The starting design is a 113-residue nanobody directed against a bacterial EthD family reductase.

Target sequence: MIRVSVLYPASEGKKFDVDYYKNKHMKLATERLKPFGLIRTEVDKGVAGGTPGAAAPYVAACHFYFNAIADFQKGMGTHGKELIADIPNYTNIQPQIQISEIIG

Starting nanobody: QVQLVESGGGLVQPGRSLRLSCAASGYINSLAIMAWYRQAPGKQRELVASILSNLPLEYADSVKGRFTISRDNGKNTVYLQMNSLKPEDTAVYYCNVLSDDYWGQGTQVTVSS

In silico complex, binder last:
Amino acid sequence: MIRVSVLYPASEGKKFDVDYYKNKHMKLATERLKPFGLIRTEVDKGVAGGTPGAAAPYVAACHFYFNAIADFQKGMGTHGKELIADIPNYTNIQPQIQISEIIG
Amino acid sequence: QVQLVESGGGLVQPGRSLRLSCAASGYINSLAIMAWYRQAPGKQRELVASILSNLPLEYADSVKGRFTISRDNGKNTVYLQMNSLKPEDTAVYYCNVLSDDYWGQGTQVTVSS
Repeated sequence: MIRVSVLYPASEGKKFDVDYYKNKHMKLATERLKPFGLIRTEVDKGVAGGTPGAAAPYVAACHFYFNAIADFQKGMGTHGKELIADIPNYTNIQPQIQISEIIG
Repeated sequence: QVQLVESGGGLVQPGRSLRLSCAASGYINSLAIMAWYRQAPGKQRELVASILSNLPLEYADSVKGRFTISRDNGKNTVYLQMNSLKPEDTAVYYCNVLSDDYWGQGTQVTVSS
């Protein structure tokens, strides 16, 4: 099982529309990727950093779960343009992506 | 504003290899999907390969197993390694950034005896 994480780093002067992200973007992404073996999604709002008083390093994140990376590759090969083109509708933050194998 | 410059095209014999490069200048979103397209005379432009970050997304069926798309870490350069070239691969090859619809000027690949 793999997890695809999309992380939005906190940055001064940047905006993130949580309502659009949760209710529009992630709904669209789920709908487009479900036929390609998407198992589930998680949508996160940053709360705090790991040290006392620290702000969250990421204002928001999402996670997509697939059995195999090939499923994600097919889904993004088919719908990736549409999904990435929607990003400016909710943020001007440059996202980071990590693809992880779940080993525990 | 982004400018794309393709290079590496040429005239080669069937069975040989070429490596195309697409150098991007200017700002490109870190999640931008970059792609190679090709257009043969009298045909529509077709997708050859696409890549998100360092992860290839898709290849045209006609090039699977022969072509490899890759992206240089720390540079905005995308490559297309083309092995076992056939006359059917003759086309102008274009680089593209899908999220912002940027296109390069193209590089000619001719595969002929």

Residues are numbered sequentially along each chain, not by an antibody scheme. All structures and binding effects described here are computed predictions, not experimental findings.

The nanobody's CDR2 loop lies against a helical part of the target, with Leu52, Leu55, Pro56, Leu57 and Glu58 together covering target Ile69, Phe72, Gln73, Met76 and Gly77. In CDR1, Tyr27 and Ser30 meet the target loop containing Gln94 and Pro95, Leu31 rests on target Ile84, Pro95 and Ile97, and Ile33 sits over target Gly80 and Ile84. CDR3 places Leu98 against target Lys81.

Each mutant is built on and compared with the parent sequence, meaning the best design so far.

## Mutant 1: N29H

Relative to the parent sequence, N29H gives an equivalent predicted binder and is not kept. Asn29 in CDR1 only grazes target Gln94 and Pro95, whereas the larger histidine ring lies against both and reaches Ile87. Added contact alone need not bring a gain.

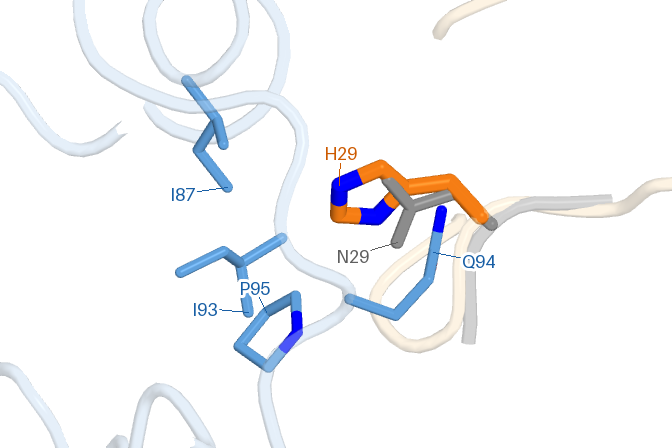
N29H beside target Ile87, Gln94 and Pro95, with the old side chain gray, the new one orange and target residues blue. Each close-up shows one of several predicted models, with close polar atoms joined by dashes; the text counts only contacts that most of the models share.

## Mutant 2: Y27N

The computed affinity of Y27N is on par with the parent's, and tyrosine stays. Tyr27 in CDR1 leans on target Gln94 and hydrogen-bonds to it, while the shorter asparagine makes no lasting contact. That interaction appears to contribute little.

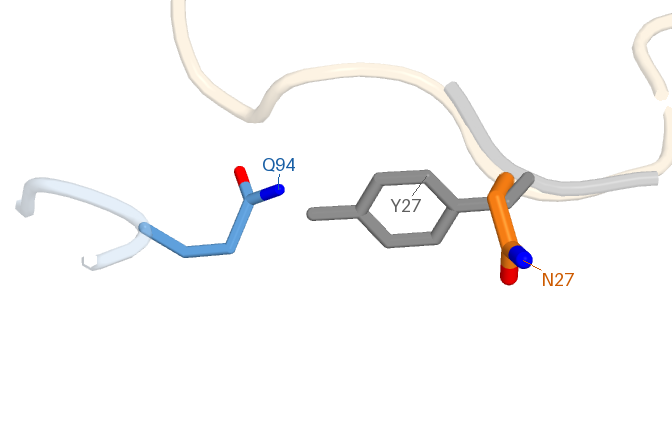
Y27N beside target Gln94.

## Mutant 3: L57S

The L57S mutant is predicted to be a far worse binder than the parent. Leu57 in CDR2 covers target Met76 and Gly77; with serine, no reliable binding mode emerges. Glycine leaves the helix surface open to a neighboring side chain, and small, polar serine probably cannot cover it as leucine does.

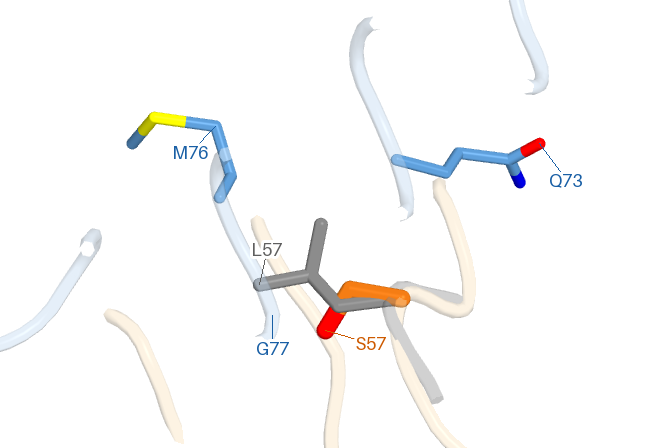
L57S overlaid on the parent's pose, with target Gln73, Met76 and Gly77.

## Mutant 4: L55G

L55G seems to hurt predicted binding severely. Leu55 in CDR2 nestles against target Ile69, Phe72 and Gln73, but the mutant cannot be placed with confidence. Glycine removes the hydrophobic side chain and can loosen the loop, and either effect could explain the loss.

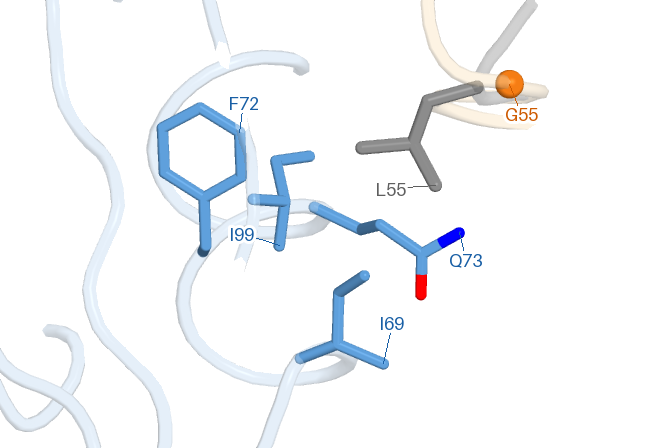
L55G overlaid on the parent's pose, with target Ile69, Phe72, Gln73 and Ile99.

## Mutant 5: P56Q

Compared with the parent sequence, P56Q makes a much poorer predicted binder. Pro56 in CDR2 hydrogen-bonds through its backbone to target Gln73, and the mutant's position on the target is uncertain. Glutamine also has a backbone carbonyl, so proline's value may lie in its ring, which restricts the loop's shape.

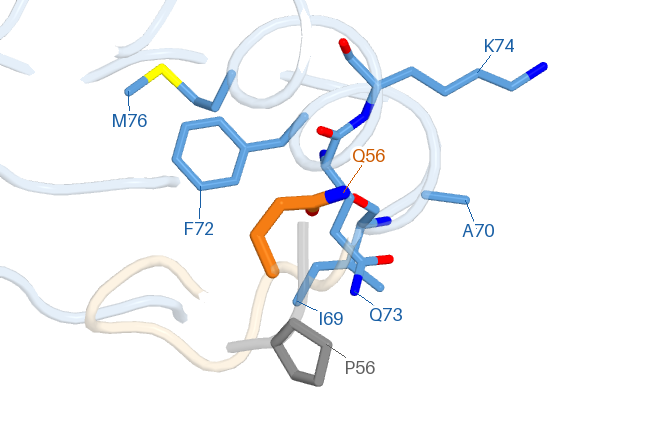
P56Q overlaid on the parent's pose, near target Phe72, Gln73 and Met76.

## Mutant 6: L52P and E58Q

With L52P and E58Q, computed affinity declines sharply. In the parent's CDR2, Leu52 contacts target Phe72 and Glu58 contacts target Gly77; the mutant has no dependable pose. Proline may distort the backbone and give up packing against the aromatic ring, while glutamine removes a charge. Their effects cannot be separated here.

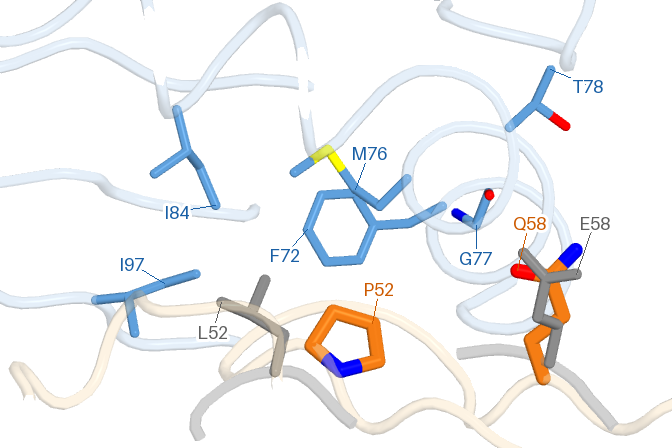
L52P and E58Q overlaid on the parent's pose, near target Phe72, Met76 and Gly77.

## Mutant 7: N29Q and L55E

The mutant carrying N29Q and L55E is modelled as a far worse binder than the parent. Its placement is unreliable, so only the old contacts offer clues: binder Asn29 skims target Gln94 and Pro95, whereas binder Leu55 occupies the largely nonpolar patch around target Ile69 and Phe72. Burying a carboxylate there is plausibly costly, although neither mutation is tested alone.

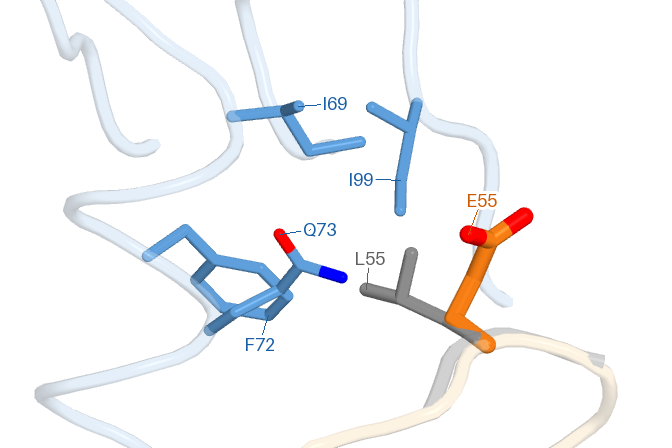
L55E overlaid on the parent's pose, with target Ile69, Phe72, Gln73 and Ile99.

## Mutant 8: L55M

L55M appears to weaken predicted binding, so the starting design remains the parent. Leucine's fit against target Ile69, Phe72 and Gln73 gives way to an uncertain pose. Methionine is hydrophobic and costs less than glycine does, but the patch seems to prefer leucine's branched shape.

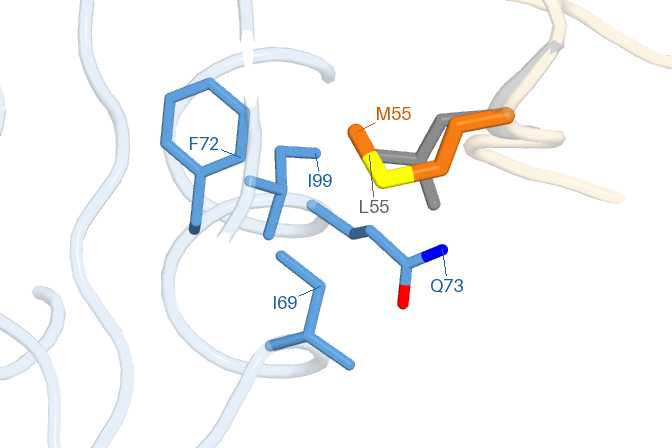
L55M beside target Ile69, Phe72, Gln73 and Ile99.

## Mutant 9: S30Q

Relative to the parent sequence, S30Q makes a better predicted binder and is carried forward. Ser30 in CDR1 hydrogen-bonds through its backbone to target Gln94 and also bonds to the backbone of target Pro95. Glutamine instead lies along target Gln96 and hydrogen-bonds to the backbone of target Ile97, while binder Asn29 settles onto Pro95. The longer side chain probably helps by bringing an amide within reach of the target's strand.

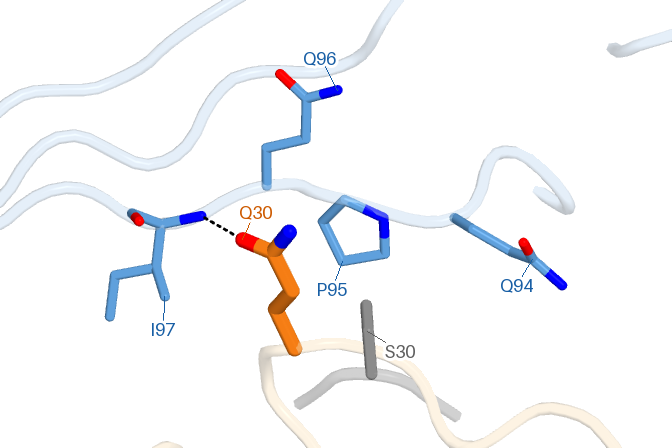
S30Q beside target Gln94, Pro95, Gln96 and Ile97.

## Mutant 10: L57M

The computed affinity of L57M falls far below that of the new parent. Binder Leu57 now contacts target Gln73 as well as Met76 and Gly77, but methionine yields no trustworthy pose. Hydrophobicity alone seems insufficient, perhaps because a flexible, unbranched chain fits the helix less well.

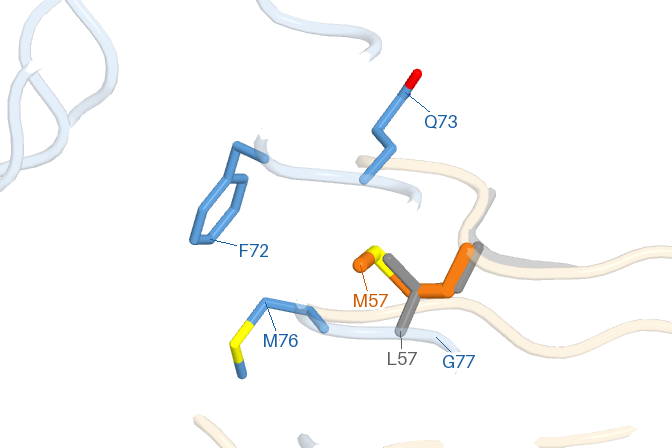
L57M beside target Gln73, Met76 and Gly77.

## Mutant 11: Q30G

The Q30G mutant is predicted to be a worse binder than the parent, and glutamine stays. Glycine gives up the contacts with target Gln96 and Ile97 and only brushes Gln94 and Pro95. Binder Asn29 also loses its packing on Pro95. This supports the idea that reaching the strand matters.

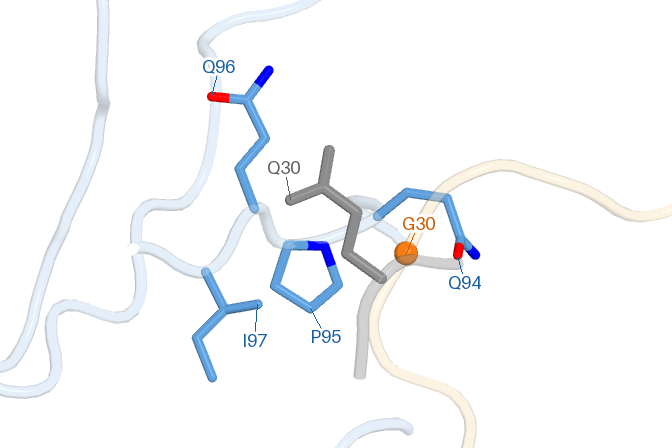
Q30G beside target Gln94, Pro95, Gln96 and Ile97.

## Mutant 12: N29S and S99D

Together, N29S and S99D seem to help predicted binding, and both enter the parent sequence. In CDR1, Ser29 touches target Pro95 more lightly than asparagine does. In CDR3, Ser99 has no stable contact, whereas Asp99 just reaches target Lys81. Attraction between these opposite charges is a plausible explanation, but the gain cannot be assigned to either mutation alone.

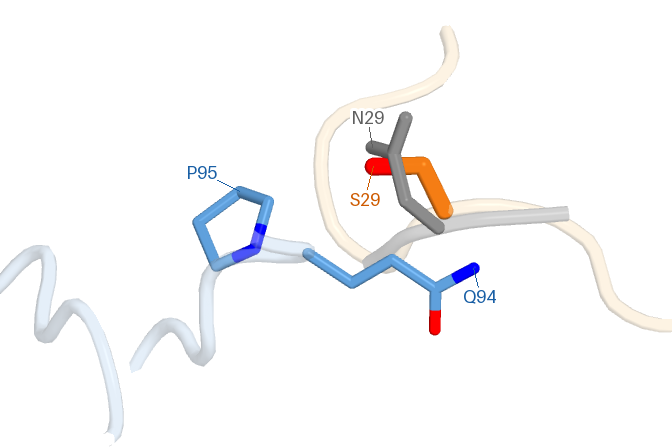
N29S beside target Gln94 and Pro95.

## Mutant 13: L98N

Against the updated parent, L98N makes a better predicted binder and is kept. Leu98 in CDR3 by now only grazes target Lys81, and asparagine makes similarly faint contact with target Ile84, so these contacts do not explain the gain. A polar residue may suit a poorly buried site. In this mutant, binder Asp99 also forms a salt bridge with Lys81, which may contribute.

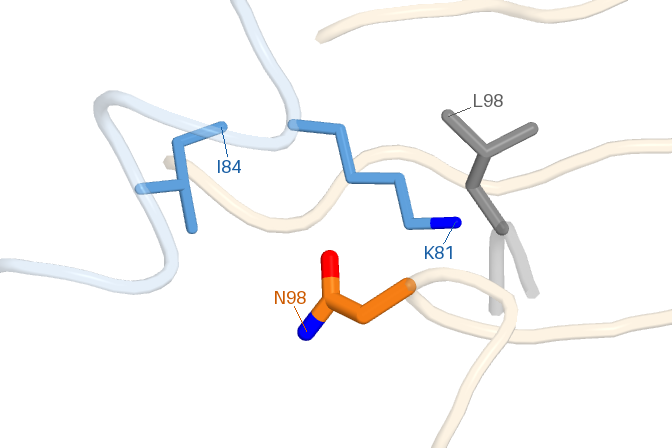
L98N beside target Lys81 and Ile84.

## Mutant 14: Q30W

With Q30W, computed affinity drops steeply. Tryptophan loses glutamine's packing on target Gln96 and its hydrogen bond to Ile97, and merely skims Gln94. Binder Leu31, Leu52 and Leu57 also lose contacts with target Val6, Met76 and Gln73, respectively. The bulky ring seems to disturb the seating of both CDR1 and CDR2.

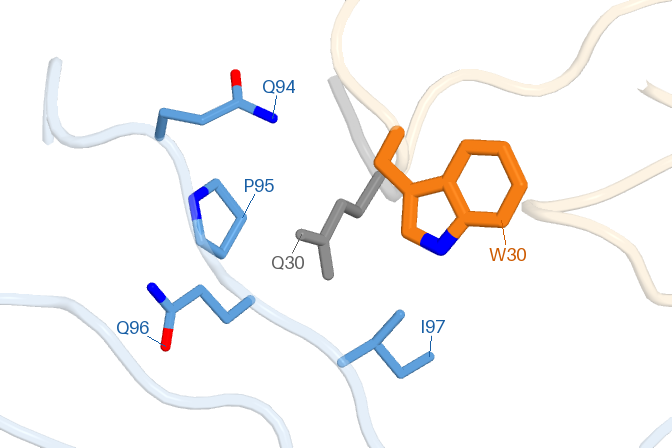
Q30W beside target Gln94, Pro95, Gln96 and Ile97.

## Mutant 15: Y27S and I33M

The mutant combining Y27S and I33M in CDR1 is expected to bind far worse than the parent. Ser27 loses tyrosine's contact with target Gln94, while Met33 covers the same target residues as isoleucine: Gly80, Lys81 and Ile84. The earlier tolerance of Y27N hints at a poor fit for methionine, but that test involves a different substitution and parent, so the cause remains open.

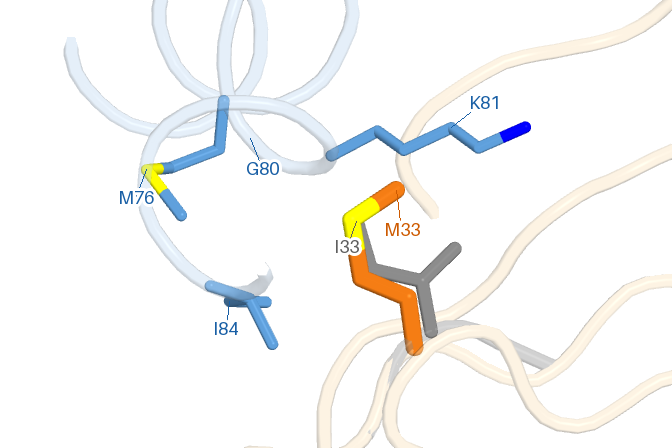
I33M beside target Gly80, Lys81 and Ile84.

## Mutant 16: N98D

N98D seems not to matter for predicted binding, and asparagine stays. Both side chains make only glancing contact with target Ile84. This CDR3 position appears to accept a small polar residue with or without a negative charge.

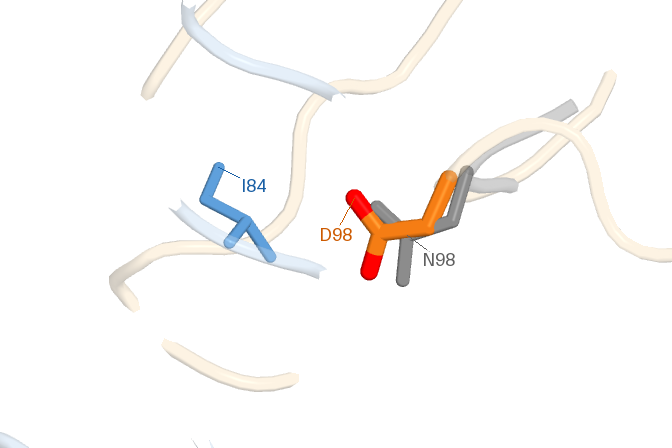
N98D beside target Ile84.

## Mutant 17: L57V

Relative to the parent sequence, L57V makes a much poorer predicted binder. Leucine spans target Gln73, Met76 and Gly77, but the shorter valine retains only Met76. In CDR1, Gln30 and Leu31 also lose their packing on target Gln96 and Val6. Taken with serine and methionine, valine suggests that this site needs leucine's combination of reach, shape and hydrophobicity.

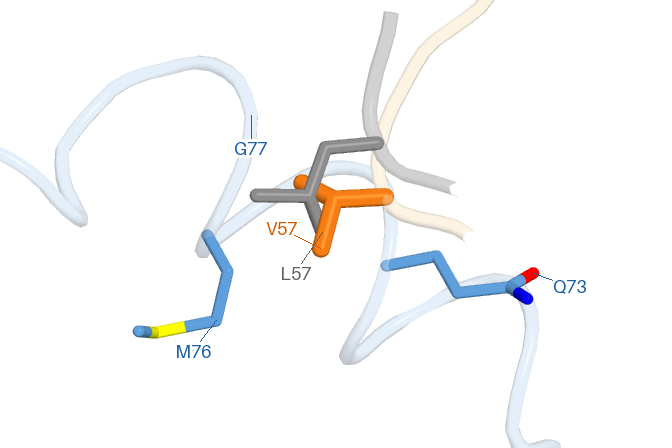
L57V beside target Gln73, Met76 and Gly77.

## Mutant 18: S53R

The computed affinity of S53R is about level with the parent's, and the mutation is not adopted. Ser53 in CDR2 scarcely reaches target Ile97, whereas arginine rests against it. The cost of confining a long, charged side chain beside a nonpolar residue may offset the added packing.

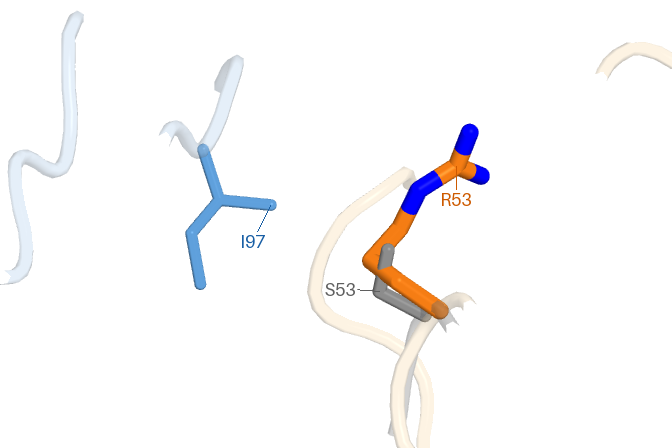
S53R beside target Ile97.

## Mutant 19: E58D

The E58D mutant is predicted to be about as good a binder as the parent, which stays unchanged. Glu58 in CDR2 lies against target Gly77, while the shorter aspartate keeps the charge and little of the contact. Close packing here appears dispensable.

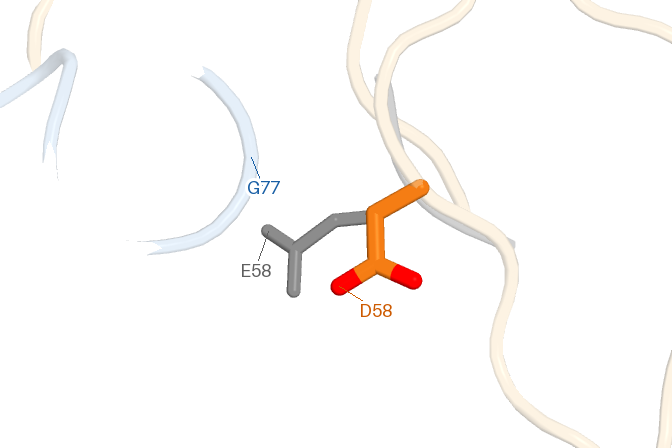
E58D beside target Gly77.

## The resulting design

The best design overall is mutant 13, which carries N29S, S30Q, L98N and S99D. It is predicted to bind far better than the starting nanobody, and its interface is modelled with confidence.

Final nanobody: QVQLVESGGGLVQPGRSLRLSCAASGYISQLAIMAWYRQAPGKQRELVASILSNLPLEYADSVKGRFTISRDNGKNTVYLQMNSLKPEDTAVYYCNVNDDDYWGQGTQVTVSS

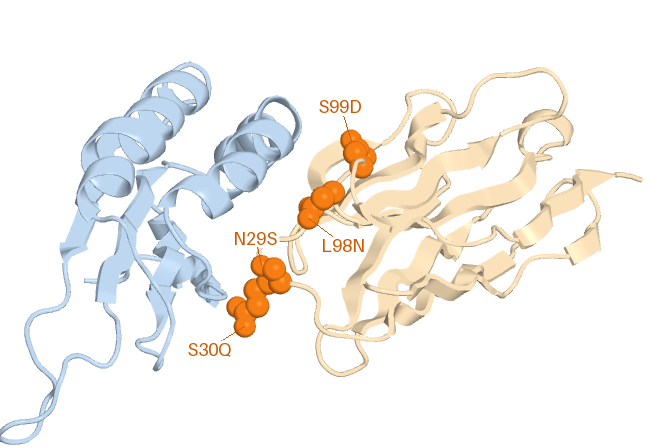
The final complex, with the target pale blue, the binder pale orange and side chains that differ from the start as orange spheres.

Against this target, the predictions favor a closely fitted hydrophobic CDR2. Binder Leu52, Leu55 and Leu57 cover the helical surface around target Ile69, Phe72, Met76 and Gly77, and binder Pro56 presents its backbone to target Gln73. Leucine is preferred at 55 and 57 even over the other hydrophobic residues tried, and proline is preferred over glutamine at 56. In CDR1, Leu31 extends the nonpolar contact to target Val6, Pro95 and Ile97, and Ile33 to target Gly80, Lys81 and Ile84, although binder positions 31, 33 and 52 are not tested individually.

Around this core, the predictions favor polar binder residues: glutamine at 30 to reach the backbone of target Ile97, asparagine or aspartate at 98, and aspartate at 99 facing target Lys81, the last introduced only together with serine at 29. Binder positions 27, 29, 53 and 58 each tolerate a single substitution that adds or removes contact. The changes to avoid are those that shrink, reshape or add polarity to the CDR2 leucines, remove the proline's constraint, or put either glycine or a bulky ring at position 30.